# Editing a minibinder against a Gluconobacter DUF2171 protein

We start with a helical minibinder of 94 residues that has no settled place on its target, a DUF2171 domain-containing protein from Gluconobacter. Every structure and outcome here is a model's prediction, plausible but untested by experiment.

Target sequence: MSDLTNIKKGSEIIGADGVHIGYVAKIEKHRIQISQDDLKASPRRYISVGLIADIENGTVRLSANADVAITLED

Starting binder: HEEEPLTEEEIEREIERIIRRLRRRNIENPELLEEFLRDLVRLAREYRNGEGGMSEREFERRIEQLRRDFERNANPKQKAFAEVFIHLAKRLAQ

Predicted complex (target, then binder):
Amino acid sequence: MSDLTNIKKGSEIIGADGVHIGYVAKIEKHRIQISQDDLKASPRRYISVGLIADIENGTVRLSANADVAITLED
Amino acid sequence: HEEEPLTEEEIEREIERIIRRLRRRNIENPELLEEFLRDLVRLAREYRNGEGGMSEREFERRIEQLRRDFERNANPKQKAFAEVFIHLAKRLAQ
């Protein structure tokens, strides 16, 4: 579950509760950059790779419900 | 290099980032969450380093004790962080 080499740009990110958070815009060593689904989405949203619980069918599931994960965004 | 364990300095930096986020999001009494997270990380380091010969069963028991201590003083919004903090600690312990 800690093998992050399978994360691809454009993958959907969901919370532990299945709620949509955003999409992978960029993959960095310790964090992933999140974009929203529109053109005004900030490229400065990041979340720690430590919050990733699983990668399912190209979807990134976090260990936190979406509202908690958003609170922990960098 | 994404598969390498985090250094002690990187772990501390991650903790500080999380705490800053909690304060910026106006989470009530973030010191309670910080204490819980730091206790979890300390326990995970002890387990990963093999200190005291802690078994996986004992590690899980001590995680549960820390969670109970935290929840005794936590409101529902704070409690919502317990699983993610425990998940982070367990990842660190691997």
């Amino acid at each position: 579950m800690s093998d992050l080499t399978n994360i691809k740009k454009g993958s959907e990110i969901i919370g532990a509760d299945g709620v949509h958070i955003g999409y992978v815009a960029k993959i960095e060593k310790h964090r992933i950059q999140i974009s929203q689904d529109d053109l005004k989405a900030s490229p400065r949203r990041y979340i720690s790779v430590g919050l990733i619980a699983d990668i399912e069918n190209g979807t990134v599931r976090l260990s936190a419900n979406a509202d908690v994960a958003i609170t922990l965004e960098d | 290099h994404e598969e390498e364990p985090l250094t002690e300095e990187e772990i501390e930096r991650e903790i500080e980032r999380i705490i800053r986020r909690l304060r910026r999001r106006n989470i009530e009494n973030p010191e309670l969450l910080e204490e819980f997270l730091r206790d979890l990380v300390r326990l995970a380091r002890e387990y990963r380093n093999g200190e005291g010969g802690m078994s996986e069963r004992e590690f899980e028991r001590r995680i549960e004790q820390l969670r109970r201590d935290f929840e005794r003083n936590a409101n529902p919004k704070q409690k919502a962080f317990a699983e993610v903090f425990i998940h982070l600690a367990k990842r660190l312990a691997q």

Each variant is compared with the baseline, the best design so far. Edits are always in the binder, and the target's residues are marked as such.

## Glutamate 14 to lysine, alanine 80 to tyrosine

Computed binding goes down. One edit reverses a charge in helix 1, and the other adds a large ring to helix 4. Neither design can be placed reliably on the target, so contacts cannot explain the drop. We keep the starting design.

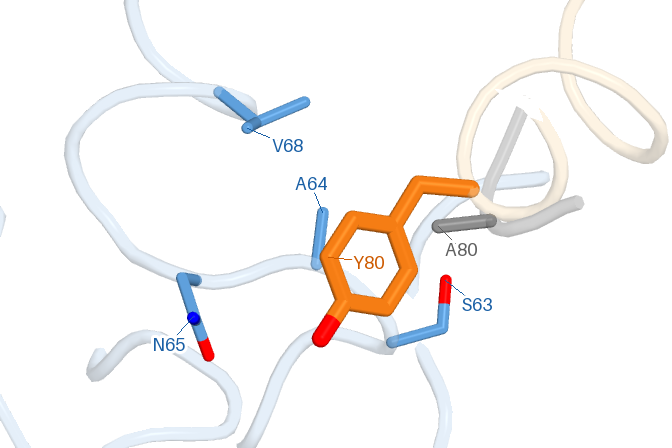
Alanine 80 to tyrosine near target Asn65 and Val68, with the old binder laid onto the new pose, the old side chain gray, the new orange and target residues blue. These views use one predicted model apiece and draw its polar contacts as dashes; some don't hold up in repeat predictions, and the text doesn't count them.

## Isoleucine 19 to valine, arginine 91 to tyrosine

Computed binding goes up sharply, and the binder now settles into place. Tyr91, in helix 4, hydrogen bonds to target His30 and lies against target Val49 and Gly50, a good use of a ring with a polar tip. Val19, in helix 1, makes no lasting contact. That points to the tyrosine, though the edits are not separated. Both enter the baseline.

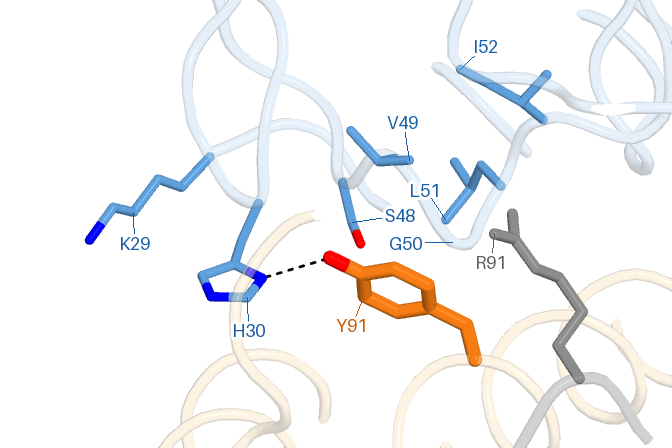
Arginine 91 to tyrosine, with target His30, Val49 and Gly50.

## Isoleucine 27 to leucine, histidine 87 to tyrosine

Here computed binding goes down steeply. In the baseline, the loop residue Ile27 rests on target Thr71, and His87 in helix 4 meets target Ala53 and Ser63. The variant has no dependable placement. Altered branching at 27 or a larger ring at 87 could spoil the fit, and we keep neither.

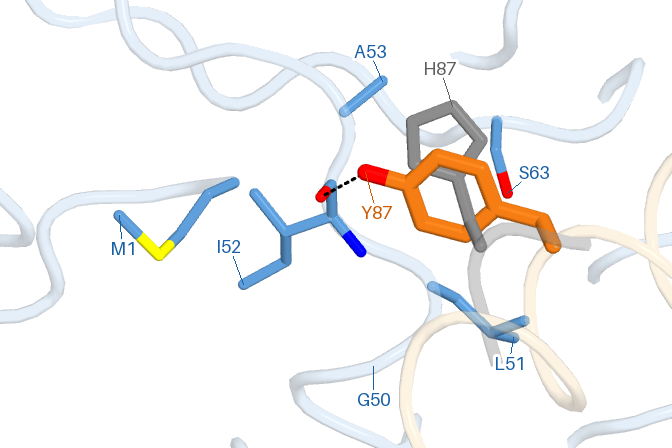
Histidine 87 to tyrosine, with target Ala53 and Ser63.

## Glutamate 2 to leucine, isoleucine 27 to leucine

Computed binding goes down. Leu2, in the opening loop, removes a negative charge near target Asp3 and touches target Leu4 in place of Thr5. Binder His1 and Glu10 also reach target Lys29. But Leu27 loses target Thr71, binder Leu88 leaves target Leu51, and Tyr91 loses its hydrogen bond. Those losses seem to outweigh the gains, and the baseline stands.

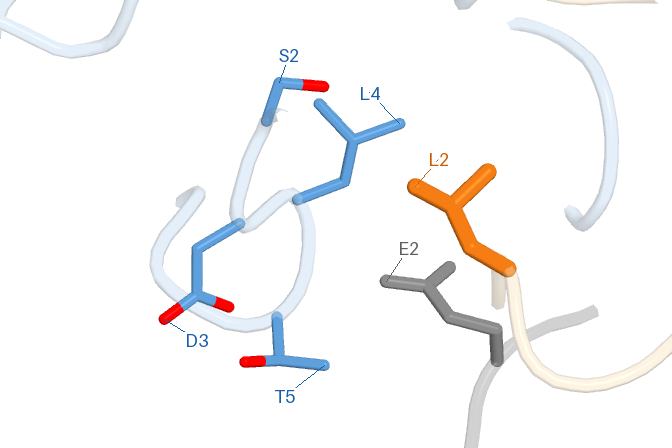
Glutamate 2 to leucine, with target Asp3, Leu4 and Thr5.

## Valine 84 to proline

This single edit sends computed binding up by a wide margin. In helix 4, Val84 touches target Leu51, Ser63, Ala64 and Leu72, while proline keeps only Ser63 and Ala64. Proline often disrupts helices, and the lost contacts do not explain a gain. Perhaps its compact ring or constrained backbone seats this helix better. We carry Pro84 forward.

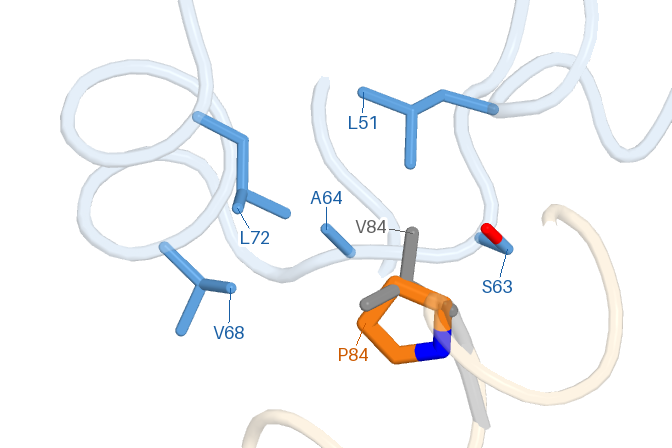
Valine 84 to proline, with target Leu51, Ser63, Ala64 and Leu72.

## Glutamate 83 to isoleucine, tyrosine 91 to threonine

Computed binding goes down a long way. Position 83, in helix 4, only grazes target Ser63 with either side chain. Thr91 retains target Gly50 but gives up Val49 and the hydrogen bond to His30. Threonine has a hydroxyl too, but probably lacks the reach to use it here. Both edits are dropped.

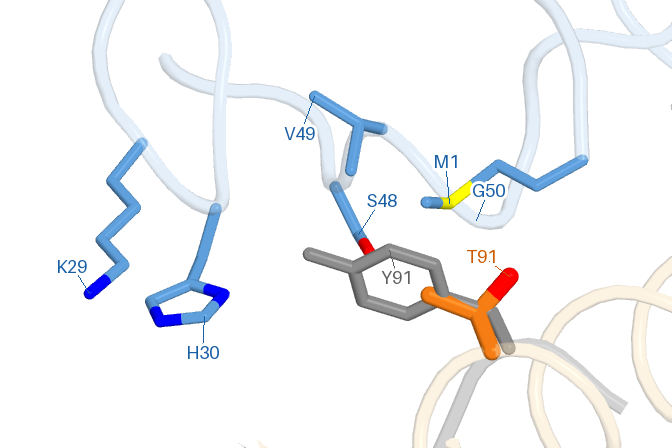
Tyrosine 91 to threonine, with target His30, Val49 and Gly50.

## Leucine 6 to lysine, alanine 80 to leucine

Computed binding holds about level. Lys6, in the opening loop, brushes target His30 just as leucine does. Leu80 turns a faint contact with target Val68 into a fuller hydrophobic one, and binder Arg17 forms a salt bridge with target Asp74. These additions bring no clear benefit, so the baseline stays.

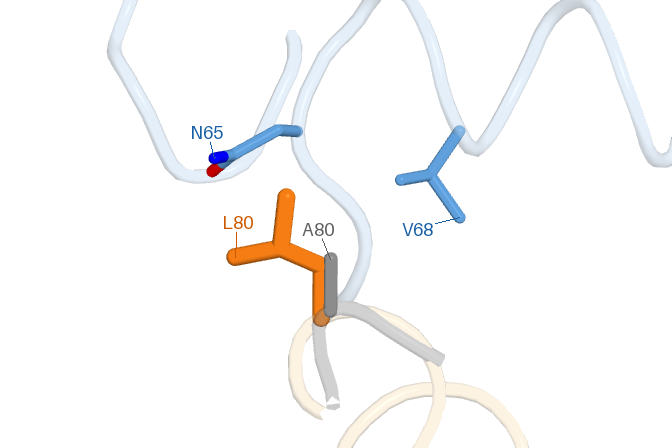
Alanine 80 to leucine, with target Asn65 and Val68.

## Proline 84 to methionine, leucine 88 to glutamine

Computed binding goes down heavily. Met84 extends beyond proline's contacts to target Leu51, Val68, Ala69 and Leu72. Gln88, a turn along helix 4, keeps leucine's contacts with target Gly50 and Leu51 and adds hydrogen bonds to target Ser48 and the Gly50 backbone.

Yet binder Phe85 loses target Leu72, and binder Arg21 no longer rests on target Glu73. Methionine may crowd its neighbor, or a polar amide may suit the surface by target Leu51 poorly. We keep neither edit.

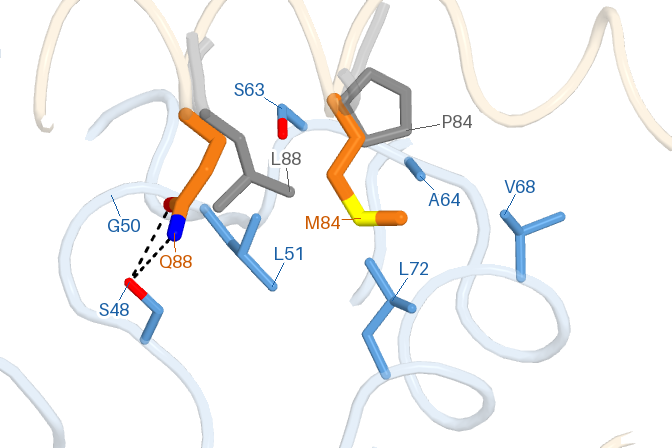
Proline 84 to methionine and leucine 88 to glutamine, with target Ser48, Gly50, Leu51 and Leu72.

## Alanine 44 to glycine, tyrosine 91 to arginine

The result is a large step down in computed binding. Arg91 still reaches target Val49 and Gly50, but loses His30, again suggesting that this contact matters. Position 44 has no regular contact with the target either way, although glycine could loosen helix 2. The baseline is unchanged.

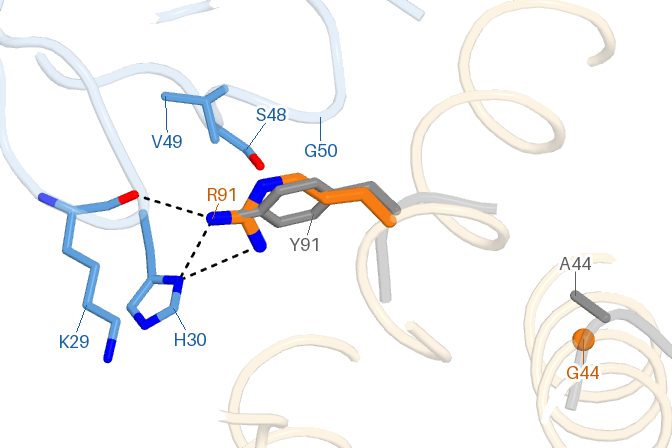
Tyrosine 91 to arginine and alanine 44 to glycine, with target His30, Val49 and Gly50.

## Arginine 21 to histidine, leucine 22 to aspartate

Computed binding goes down markedly with these helix 1 edits. Arg21 hydrogen bonds to the backbone of target Glu73 and pairs with target Asp74, whereas His21 merely skims target Thr71. Asp22 loses leucine's light contact with target Thr71 and Leu72, and adds negative charge near an acidic tail.

Binder Arg17 picks up the salt bridge, but Phe81 loses target Thr71 and Leu88 loses target Leu51. The disturbance appears to spread to helix 4, and both edits are set aside.

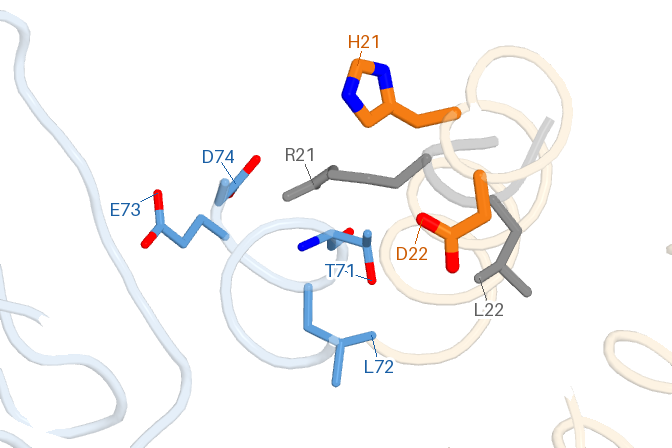
Arginine 21 to histidine and leucine 22 to aspartate, with target Thr71, Leu72, Glu73 and Asp74.

## Phenylalanine 81 to leucine

This edit alone takes computed binding far down. Phe81, in helix 4, spans target Val68, Thr71 and Leu72, while leucine misses Thr71. Target Leu72 also trades binder Phe85 for Pro84. Being hydrophobic is apparently not enough here, and the ring's breadth probably matters. Phe81 stays.

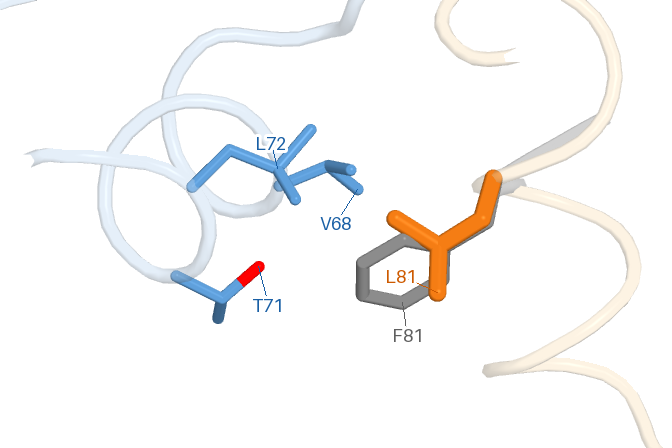
Phenylalanine 81 to leucine, with target Val68, Thr71 and Leu72.

## Leucine 6 to histidine

Computed binding is essentially unchanged. Where leucine hardly reaches target His30, His6 lies against it and forms a hydrogen bond. The bridge from binder Arg17 to target Asp74 also appears. An exposed hydrogen bond may gain little over bonding with water, and we stay with the baseline.

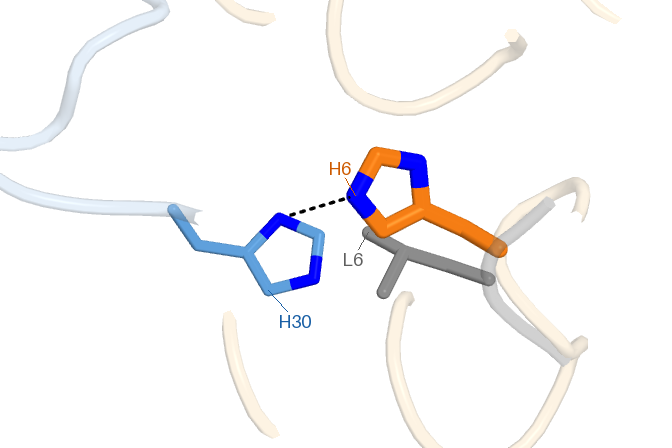
Leucine 6 to histidine, with target His30.

## Proline 84 to valine, histidine 87 to leucine

Down goes computed binding, by a lot. In the baseline, Pro84 meets target Ser63 and Ala64, and His87 also meets that serine. The variant cannot be placed with confidence. Undoing the proline edit could account for much of this, so the cost of Leu87 is unclear. Neither is kept.

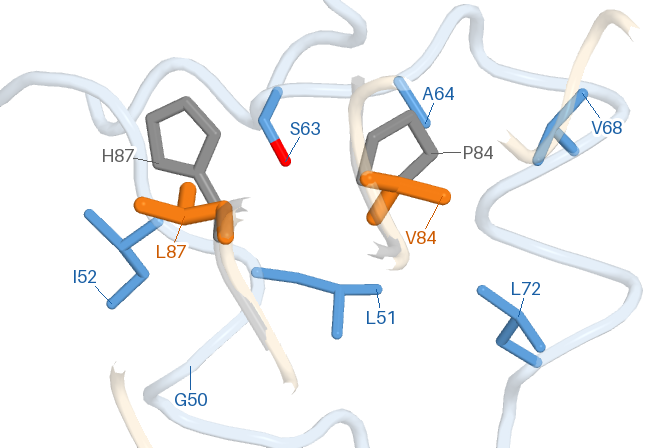
Proline 84 to valine and histidine 87 to leucine, with target Leu51, Ser63 and Ala64.

## Glutamate 2 to histidine, leucine 6 to valine

Computed binding stays about where it is. Position 2 has no consistent target contact before or after, and Val6 remains at the fringe of target His30. Binder Arg17 again pairs with target Asp74 without evident benefit. This loop seems tolerant, and the baseline stands.

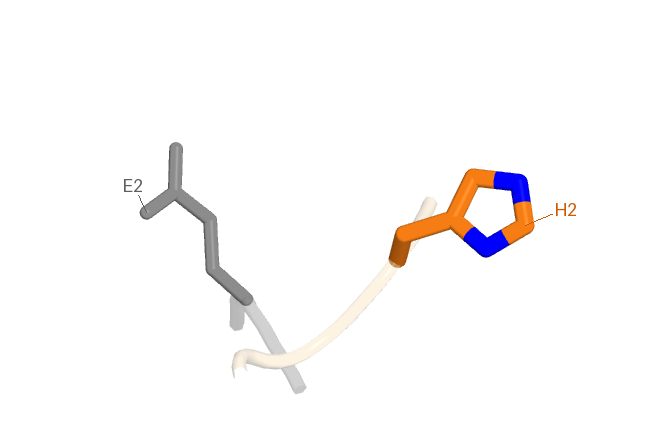
Glutamate 2 to histidine, with the old binder laid onto the new pose and no target residue close enough to draw.

## Leucine 6 to phenylalanine, arginine 21 to glutamine

Computed binding goes up. Phe6 makes fuller contact with target His30 than leucine does. Gln21 surrenders arginine's salt bridge, but hydrogen bonds to the backbone of target Thr71 as well as Glu73. Binder Arg17 takes over target Asp74 and also bonds to the Glu73 backbone.

Since the Arg17 bridge also appears in variants that do not improve, the backbone bonds or the new ring are likelier explanations. We cannot divide the credit, and both edits join the baseline.

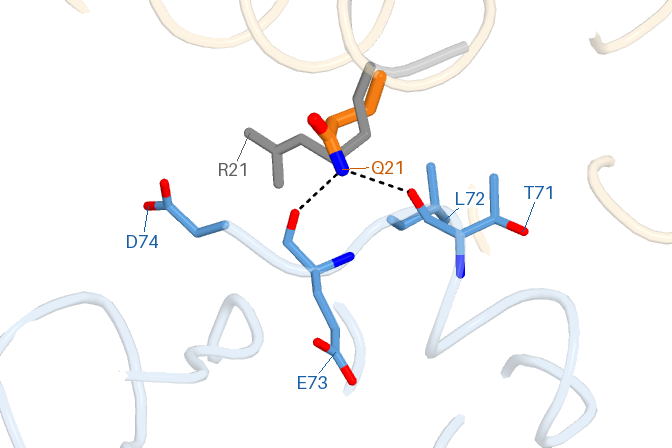
Arginine 21 to glutamine, with target Thr71, Glu73 and Asp74.

## Glutamate 83 to arginine

Computed binding shows no real change. Arginine settles against target Ser63, which glutamate only grazes. Reversing the charge makes little difference, as we might expect at the rim of an interface beside a neutral residue. We retain Glu83.

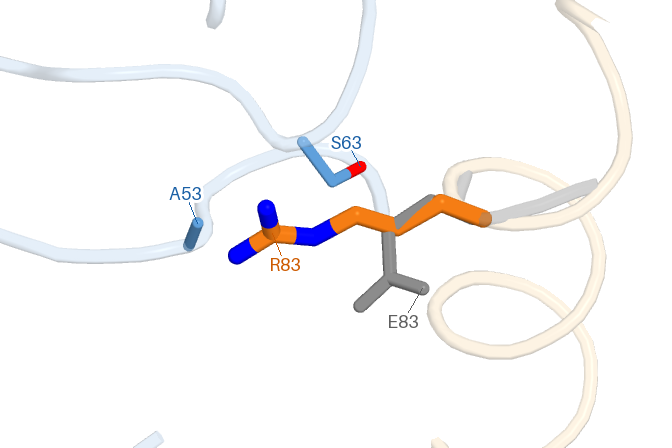
Glutamate 83 to arginine, with target Ala53 and Ser63.

## Alanine 80 to leucine

On its own, this edit leaves computed binding about the same. Leucine again makes firmer contact with target Val68 than alanine does. Binder Phe81 already covers that valine, which may leave little to gain. Ala80 remains.

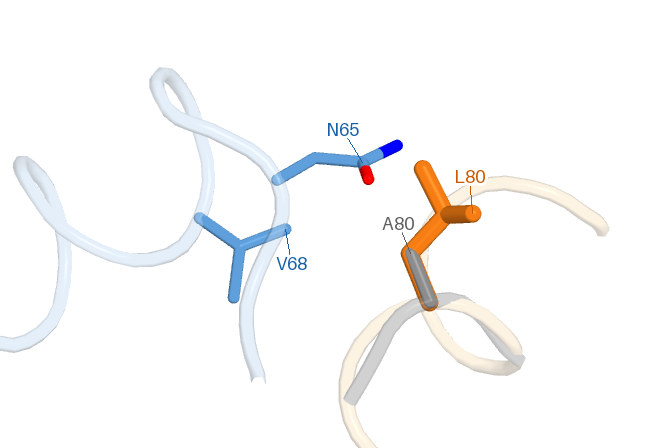
Alanine 80 to leucine, with target Asn65 and Val68.

## Proline 84 to histidine, phenylalanine 85 to tyrosine

Computed binding goes down drastically, and the binder loses its defined position. In the baseline, Pro84 sits against target Ser63 and Ala64, and Phe85 against target Leu72. Histidine may be too bulky, or tyrosine's hydroxyl may be unwelcome on a hydrophobic surface. Both edits are discarded.

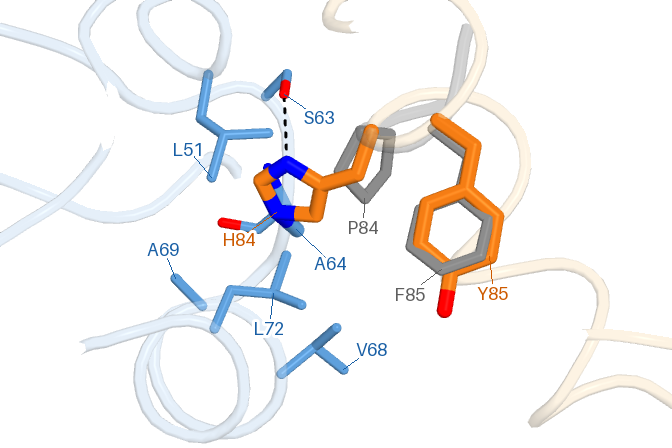
Proline 84 to histidine and phenylalanine 85 to tyrosine, with target Ser63, Ala64 and Leu72.

## What this target wants from a binder

The best design overall carries Phe6, Val19, Gln21, Pro84 and Tyr91. Its predicted binding is far better than the starting design's, and its interface is modelled with confidence.

Final binder: HEEEPFTEEEIEREIERIVRQLRRRNIENPELLEEFLRDLVRLAREYRNGEGGMSEREFERRIEQLRRDFERNANPKQKAFAEPFIHLAKYLAQ

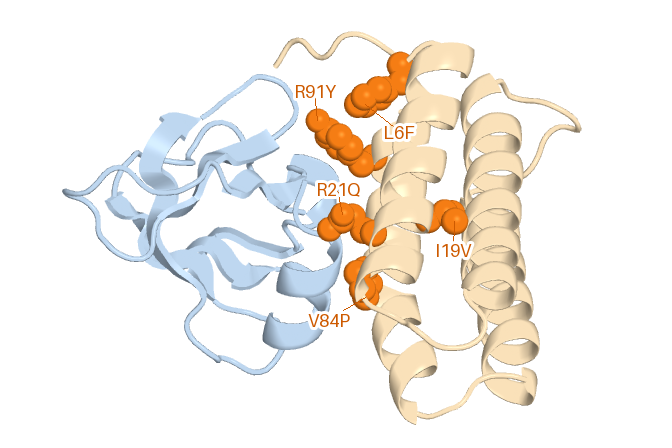
The final complex, with the target pale blue, the binder pale orange and the side chains that differ from the start as orange spheres.

Along binder helix 4, the predictions favor a broad aromatic ring at 81, over target Val68, Thr71 and Leu72, and proline at 84, against target Ser63 and Ala64. Single edits support both choices. Paired edits suggest a tyrosine at 91 to reach target His30. They also suggest keeping hydrophobic Phe85 and Leu88 against target Leu72 and Leu51, and His87 beside target Ala53 and Ser63.

From helix 1, the predictions favor long hydrogen bond donors. Binder Arg17, Gln21 and the never-edited Arg25 engage the target backbone from Ile70 to Glu73, and Arg17 also pairs with target Asp74. In the loops, Ile27 rests on target Thr71 and Phe6 on target His30, while positions 6, 80 and 83 all accept some variety.

The predictions argue against shrinking Phe81 or replacing Pro84 or Tyr91. They counsel caution with leucine at 27, aspartate at 22 and polar groups at 85 or 88, all tested only in pairs. Above all, they favor preserving the fit of helix 4, since added contacts often bring no computed gain and can come at the expense of existing ones.